Engineer: The target is a Gp49-like PF05973 family protein from Bacteroidales.

Target sequence: MDEQIREIFYSEDYESFYSMLNVRQQEKYDYVEHIIKTQRIVNSKFIKKIEGSEFYEARISVGSDEYRTIVFAINASNFVDCSQVLFLNSFLKKDKKQYKKEVRKAEKLIEKYLED

Starting nanobody, numbered sequentially: QVQLVESGGGLVQAGDSLRLSCAASGRTSSDYAIGWFRQALGKEREFVAVIRIGRSLTYYTDSVKGRFTISRDNAKNTVYLQMNSLKPEDTAVYYCARLDGVFVSDLFEPEKYDYWGQGTQVTVSS

This is the structural model for those sequences.
């Protein structure tokens, strides 16, 4: 097994969404999680900075469907250097309006986890 | 290093309930799964139920959904399989097993599990 260089922490919102996925969808999520856990430099196909925010998006493709997970790098200013990441919310990407709502949701969620 | 010990098997009648226990010792990881498999005489070992530790996620084979419940007691490091409405076709040796480095597709395949208990016999008479 590849050595783990990042630890993922999961919000309740993420786990709730993940639990409603079917097994094929979950396999794709697990693969992207594995990449994030094990690759120092993660290809932009899987992780990308969300411009104008403190977050990254993890990108999961399942057939023609594109899913996104909002991710926070806990202990570093950039993704390459971080060893702890927080998965906040996840969704099926549809349009810009929905995407902006999900980013704002992540802004609210993060307050709950960083306070503690 | 990891040891798994099953208990709670026995002879019961159709319609009865039984609770199997899987006591674990040795601690190596926070991201693992504990699964129950069963093997009837002359058949291959088959998946029954699994719990992903630390992530409250459970999966069941179709024939036991609604009848069996897998759960964990963190204080005792023990995983349980509550088996209700037992049928003669549930007769088998039941094994608990542990899988480290969890991918969901691996949860259902006995060949992927790293550690196994000795098994406990469950016999359901008609």
């Amino acid at each position: 097994m590849d050595e783990q260089i990042r630890e993922i922490f999961y919000s309740e919102d993420y786990e709730s969404f993940y639990s409603m996925l079917n097994v094929r969808q979950q396999e794709k999520y697990d693969y992207v999680e594995h990449i994030i856990k094990t690759q120092r430099i993660v290809n932009s196909k899987f992780i990308k900075k969300i411009e104008g925010s403190e977050f990254y998006e993890a990108r999961i493709s399942v057939g023609s469907d594109e899913y996104r997970t909002i991710v926070f790098a806990i202990n570093a200013s950039n993704f390459v250097d971080c060893s702890q990441v927080l998965f906040l919310n996840s969704f099926l990407k549809k349009d810009k309006k929905q995407y902006k709502k999900e980013v704002r949701k992540a802004e609210k969620l993060i307050e709950k986890y960083l306070e503690d | 290093q990891v040891q798994l010990v099953e208990s709670g098997g026995g002879l019961v009648q159709a319609g009865d309930s039984l609770r199997l226990s899987c006591a674990a010792s040795g601690r190596t990881s926070s991201d693992y799964a504990i699964g129950w498999f069963r093997q009837a005489l002359g058949k291959e070992r088959e998946f029954v139920a699994v719990i992903r530790i630390g992530r409250s996620l459970t999966y069941y084979t179709d024939s036991v959904k609604g009848r069996f419940t897998i759960s964990r007691d963190n204080a005792k490091n023990t995983v349980y399989l509550q088996m209700n409405s037992l049928k003669p076709e549930d007769t088998a040796v039941y094994y608990c097993a542990r899988l480290d480095g969890v991918f969901v597709s691996d949860l259902f395949e006995p060949e992927k599990y790293d550690y196994w208990g000795q098994g406990t016999q469950v016999t359901v008479s008609s």

Analyst: Every structure and outcome here is a model's prediction rather than a measurement.

Engineer: The first design combines R52F, S105D and F108M. Binder R52 hydrogen-bonds to target Y18 and pairs with D30, while binder S105 and F108 rest against target E27 and V23. What happens?

Analyst: It scores far below the starting sequence, with no reliable placement on the target. Losing a salt bridge and putting an acid beside target E27 could both hurt, but their effects can't be separated.

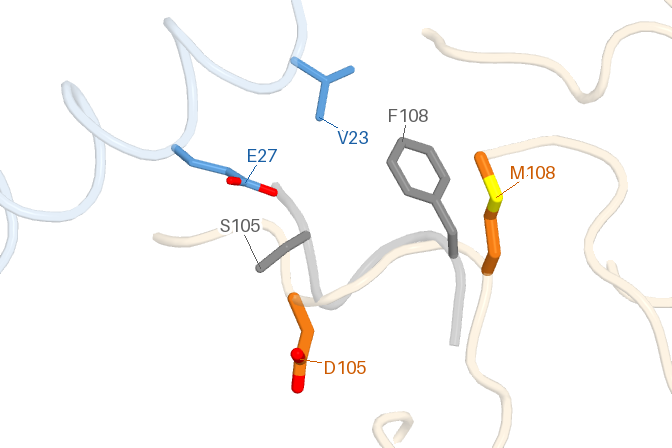
S105D and F108M are overlaid on the earlier pose near target V23 and E27, with old side chains gray, new ones orange and target residues blue. The close-ups each come from a single predicted structure, whose polar contacts are dashed; some don't hold up in repeat predictions, and the text doesn't count them.

Engineer: What about R55E? That CDR2 arginine touches target Y10 and forms salt bridges with E15 and E33.

Analyst: The change is predicted to be very damaging, and no clear binding mode emerges. The reversed charge probably turns attraction to those glutamates into repulsion.

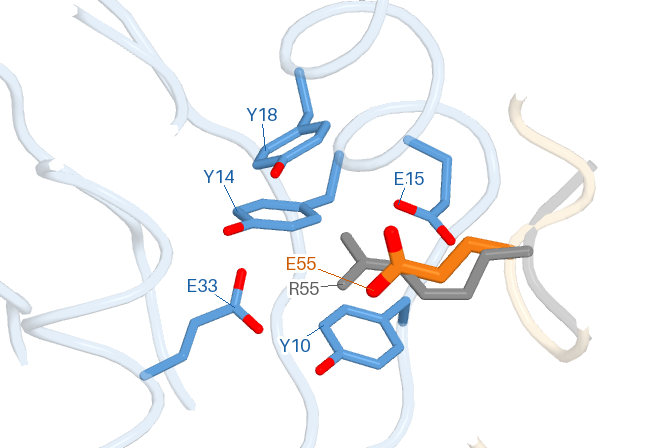
R55E is overlaid on the earlier pose near target Y10, E15 and E33.

Engineer: And R55K with L57T and V102P? Binder R55 has those same partners, L57 lies against target Y18 and S19, and binder V102 has no consistent contact.

Analyst: This is a far better predicted binder and becomes the parent sequence. K55 keeps the bridge to target E33 and lies against Y10, Y14 and Y18. T57 keeps the leucine's partners, and P102 grazes target D30. Binder S30 gains contacts with target E7 and I8, while binder Y59, S105 and F108 lose some packing. Lysine's slender chain may fit the tyrosines well and proline may stiffen CDR3, but no change is isolated.

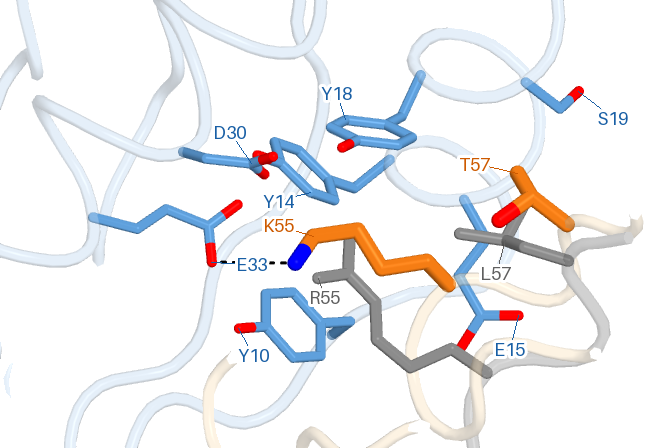
R55K and L57T are shown with target Y10, Y14, Y18, S19 and E33.

Engineer: Next are D31Y and K55R. Binder D31 touches target Y10 and pairs with K37, though it sits near the like-charged E33. Binder K55 lies among the tyrosines.

Analyst: The design is much less likely to bind, by the model, and its placement is uncertain. Tyrosine gives up the charge pairing and arginine may fit less neatly, so either could be responsible.

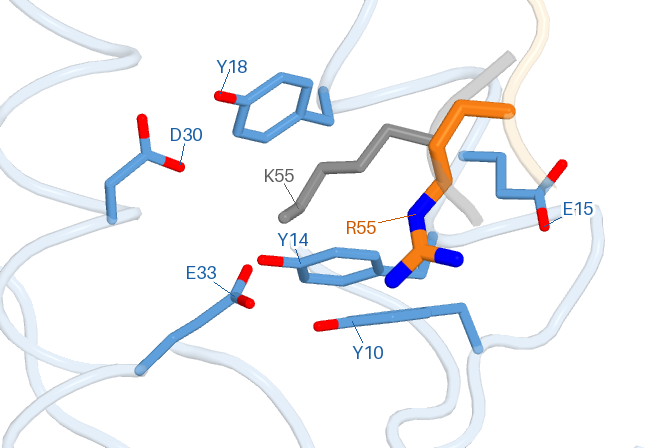
K55R is overlaid on the earlier pose near target Y10, Y14, Y18 and E33.

Engineer: How do S30T and D106E fare? Binder S30, in CDR1, touches target F9 and hydrogen-bonds to E7 and the I8 backbone. Binder D106 has no regular partner.

Analyst: Together they score above the parent sequence and are carried forward. T30 keeps the backbone bond and rests against target E7 and F9, without the E7 hydrogen bond. E106 remains unengaged. Threonine's branched side chain may steady the contact with this strand, though the contacts don't settle which change helps.

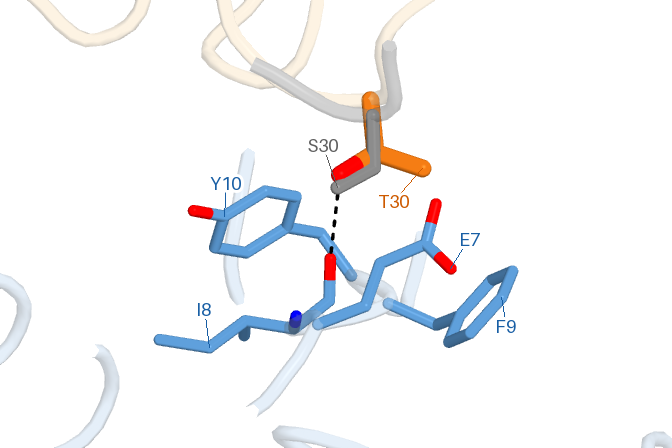
S30T is shown beside target E7, I8 and F9.

Engineer: Then T30V and S56E? Binder T30 holds that strand, and S56 hydrogen-bonds to target E15.

Analyst: That makes a far poorer predicted binder. V30 retains only target E7, and E56 hardly reaches target E15. Binder K55 gains a bridge to target D30 but leaves Y14. Valine lacks the hydroxyl for the backbone bond, and the two glutamates probably repel, so both changes may contribute.

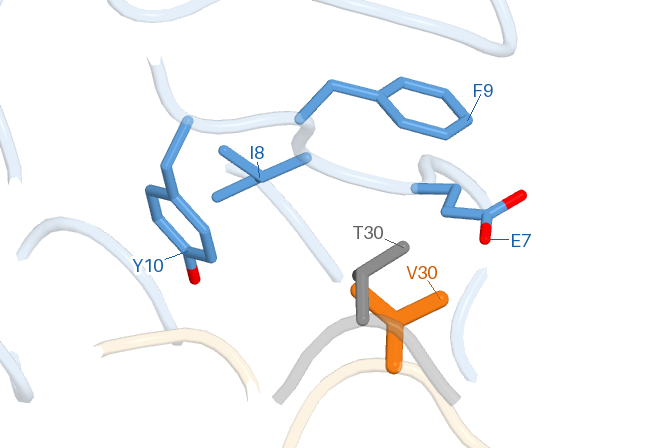
T30V is shown beside target E7, I8 and F9.

Engineer: What does G101N do? This CDR3 glycine only brushes target K37.

Analyst: It is predicted to be advantageous and joins the parent sequence. N101 hydrogen-bonds to target Q4 and K37 and rests against that lysine. Its amide apparently reaches polar partners that glycine cannot.

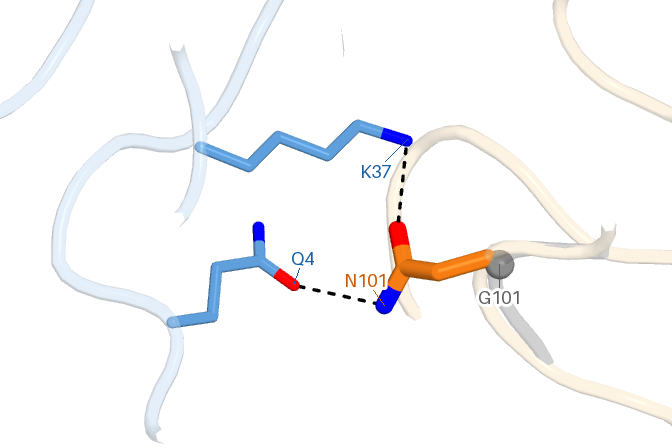
G101N is shown with target Q4 and K37.

Engineer: And Y59R, where the binder's tyrosine hydrogen-bonds to target Q26?

Analyst: It scores below the parent sequence. R59 still bonds to target Q26, but binder K55 loses a hydrogen bond to target Y10, and binder V104 loses contact with target V23. The ring may help position the surrounding interface.

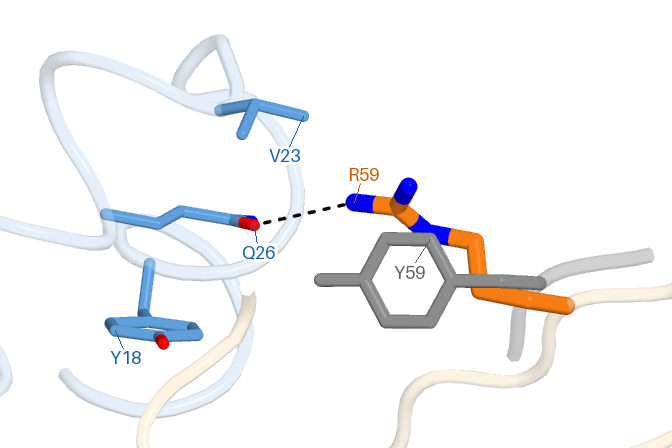
Y59R is shown with target Y18, V23 and Q26.

Engineer: What about K55P? The lysine touches the three target tyrosines, hydrogen-bonds to Y10 and pairs with E33.

Analyst: By the model, this design is far less likely to bind. P55 still touches all three rings but makes neither polar interaction, and binder D31, S56 and N101 lose contacts too. Packing alone seems insufficient, and proline may also distort the loop.

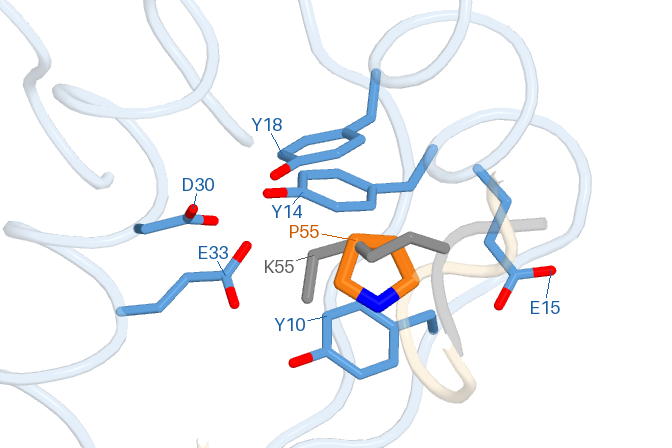
K55P is shown with target Y10, Y14, Y18 and E33.

Engineer: N101L replaces the amide that bonds to target Q4 and K37. How does it do?

Analyst: It scores far below the parent sequence. L101 lies against target Q4 and H34 with no hydrogen bonds. Binder D31 and K55 pick up contacts, but CDR1 loses its hold on target I8, F9 and Y10. Since asparagine outscores both glycine and leucine, its polar group probably matters more than its bulk.

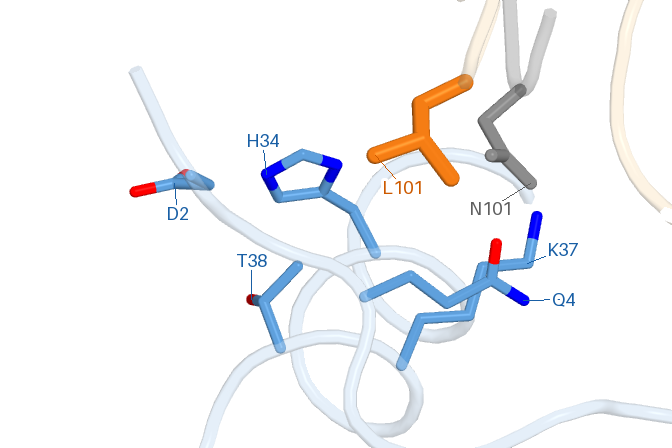
N101L is shown with target Q4, H34 and K37.

Engineer: Consider T57L, Y59R and S105I. Binder T57 touches target Y18 and S19, while binder Y59 and S105 hydrogen-bond to target Q26 and E27, respectively.

Analyst: The combination is predicted to be highly damaging and gives no dependable complex. Y59R is already unfavorable alone, and losing the serine hydroxyl may add to the cost.

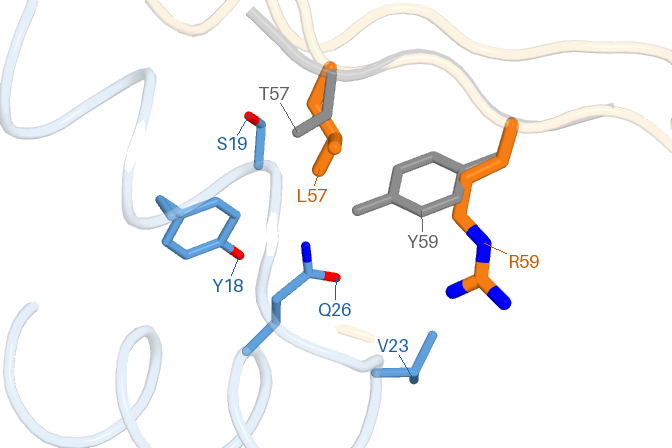
Y59R and T57L are overlaid on the earlier pose near target Y18, S19 and Q26.

Engineer: What of K55R, T57R and N101D? Binder K55 pairs with target E33, binder T57 meets target Y18 and S19, and binder N101 bonds to target Q4 and K37.

Analyst: The result is a much poorer predicted binder, too uncertain in position to assign contacts. Two bulky arginines might crowd CDR2, but the aspartate's share is unknown.

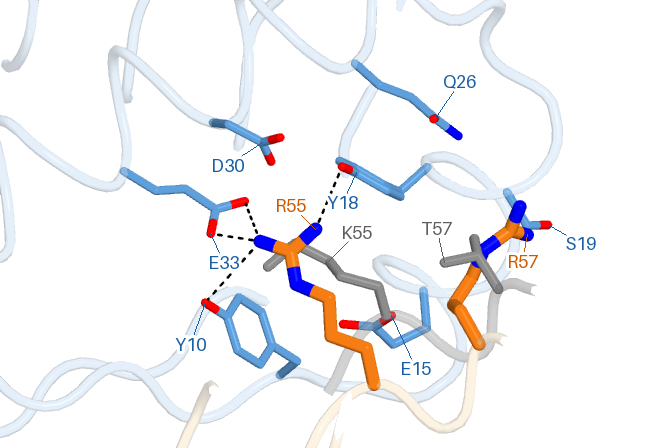
K55R and T57R are shown with target Y10, Y18, S19 and E33.

Engineer: And T57S, Y59N and V104G? The first two positions meet target Y18, S19 and Q26. Binder V104 sits against target V23, Q26 and E27, with a backbone hydrogen bond to D30.

Analyst: Binding is far less likely, by the model, which finds no convincing arrangement. All three side chains shrink, probably removing packing, and glycine may loosen CDR3.

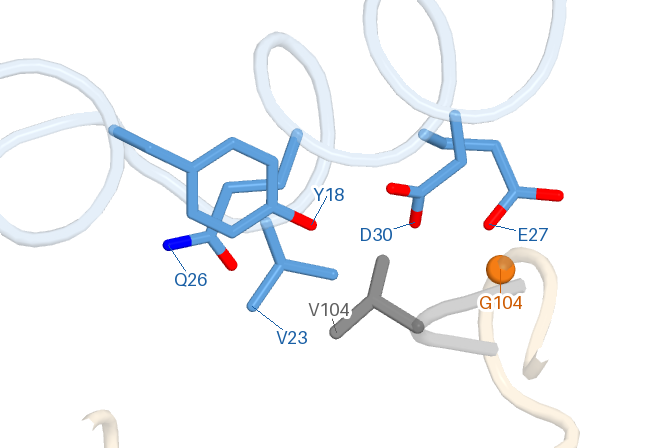
V104G is overlaid on the earlier pose near target V23, Q26, E27 and D30.

Engineer: Next come Y59W, F103L and S105T. Binder F103 spans target E27, D30, Y31 and H34, while the other two hydrogen-bond to target Q26 and E27.

Analyst: This design scores below the parent sequence. L103 keeps only target D30, W59 skims target Q26, and T105 touches target E27 without bonding. Leucine probably covers the helix less well than a flat ring, though the lost hydrogen bonds could matter as much.

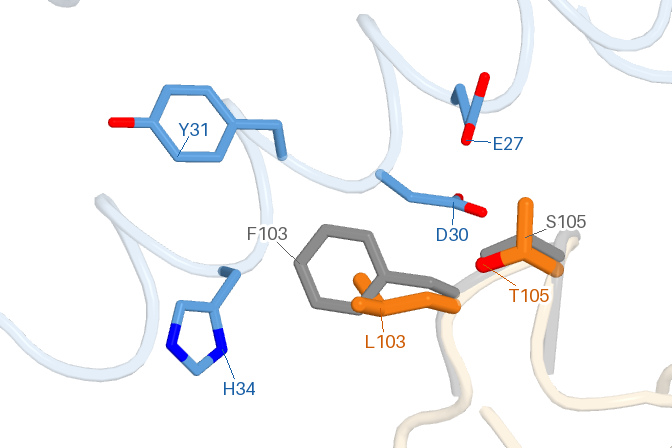
F103L and S105T are shown with target E27, D30, Y31 and H34.

Engineer: How about T30N, D31N and Y59F? The old residues hold the target's E7 to F9 strand, K37 and Q26, respectively.

Analyst: They are predicted to be strongly damaging together. N30 keeps the bond to target I8 but loses its packing. N31 hydrogen-bonds to target Y10 and E33 but gives up the K37 bridge, and F59 has no hydroxyl for target Q26. Relieving the like-charge contact apparently doesn't repay the combined losses.

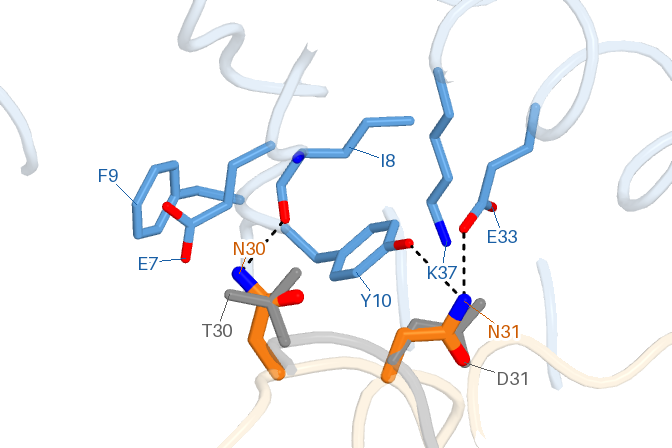
T30N and D31N are shown with target I8, Y10, E33 and K37.

Engineer: What happens with P102R? The proline makes only glancing contact with target D30.

Analyst: It scores far below the parent sequence. R102 is just as peripheral, while binder K55 leaves target Y14 and binder D31 gains a bond to target Y10. These contacts don't explain so large a drop. Proline may be supporting the shape of CDR3.

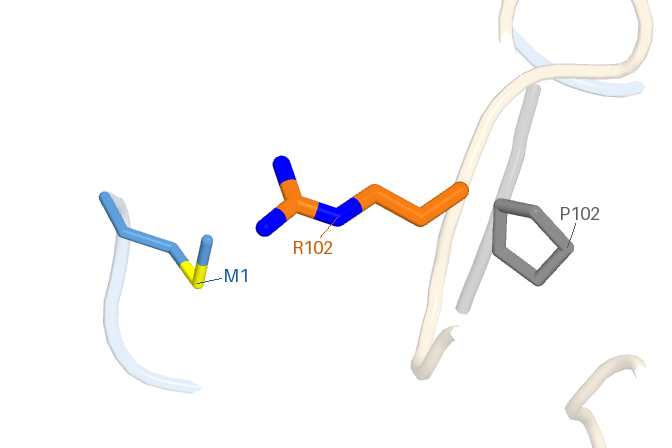
P102R is shown with target M1.

Engineer: And R52L with S105T? Binder R52 engages target Y18 and D30, and binder S105 bonds to target E27.

Analyst: This is a far poorer predicted binder. L52 scarcely reaches target Y18, and T105 touches target E27 without hydrogen bonds. Binder T30, K55 and T57 lose contacts, although D31 and K55 gain others. The missing arginine salt bridge is a plausible cause, but neither change appears alone.

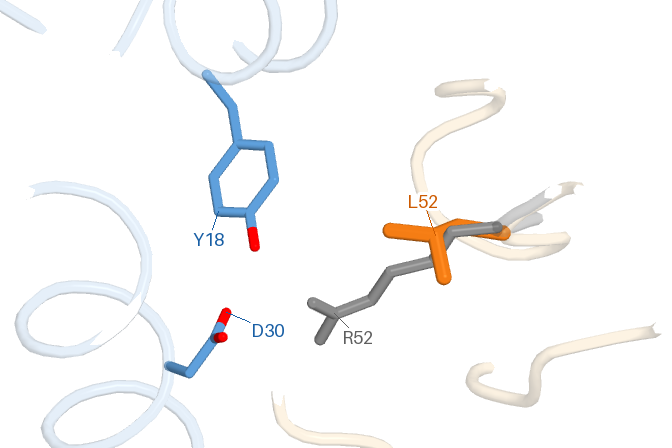
R52L is shown with target Y18 and D30.

Engineer: What about F103S and V104I? Between them, the old residues cover the target's helix from V23 to H34.

Analyst: The pair is predicted to be very damaging. I104 keeps the valine's contacts, but S103 only brushes target D30, and binder S105 loses its bonds to target E27. That suggests the missing ring is the problem, without clearing the isoleucine.

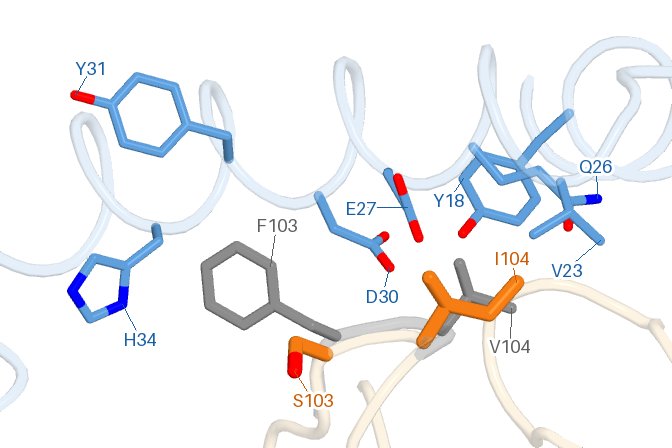
F103S and V104I are shown with target V23, E27, D30, Y31 and H34.

Engineer: Which design is best overall?

Analyst: The one carrying S30T, R55K, L57T, G101N, V102P and D106E. It scores far above the start and has a confidently predicted interface.

Its sequence is: QVQLVESGGGLVQAGDSLRLSCAASGRTSTDYAIGWFRQALGKEREFVAVIRIGKSTTYYTDSVKGRFTISRDNAKNTVYLQMNSLKPEDTAVYYCARLDNPFVSELFEPEKYDYWGQGTQVTVSS

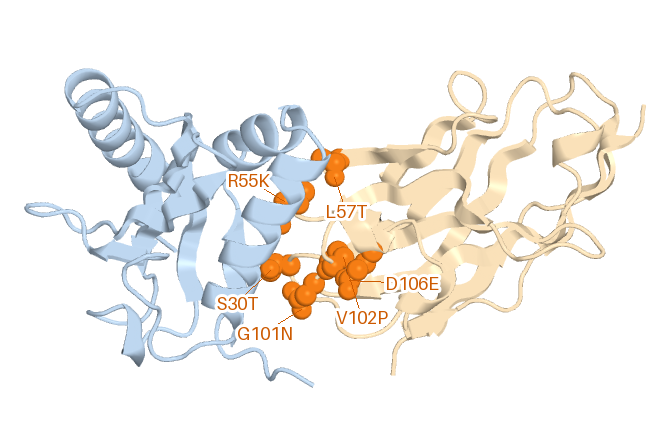
The final complex is shown with the target pale blue, the binder pale orange and side chains that differ from the start as orange spheres.

Engineer: So what does this target want from a binder?

Analyst: The predictions favor positive charges in CDR2 facing the target's acidic helix: binder R52 for target D30, and a lysine at 55 that reaches target E33 while lying among the tyrosines. In CDR3 they favor an amide at 101 for target Q4 and K37, proline at 102, and an aromatic ring at 103 beside a branched hydrophobic residue at 104. Hydroxyls at binder 30, 56, 59 and 105 supply hydrogen bonds, binder T57 covers target Y18 and S19, and binder D31 pairs with target K37.

Single changes support the choices at binder 55, 59, 101 and 102, while the rest depend on contacts and combined changes. The predictions argue against an acid or proline at 55, arginine at 59 or 102, and leucine at 101. Less directly, they disfavor removing those hydroxyls or shrinking the side chains at 103 and 104.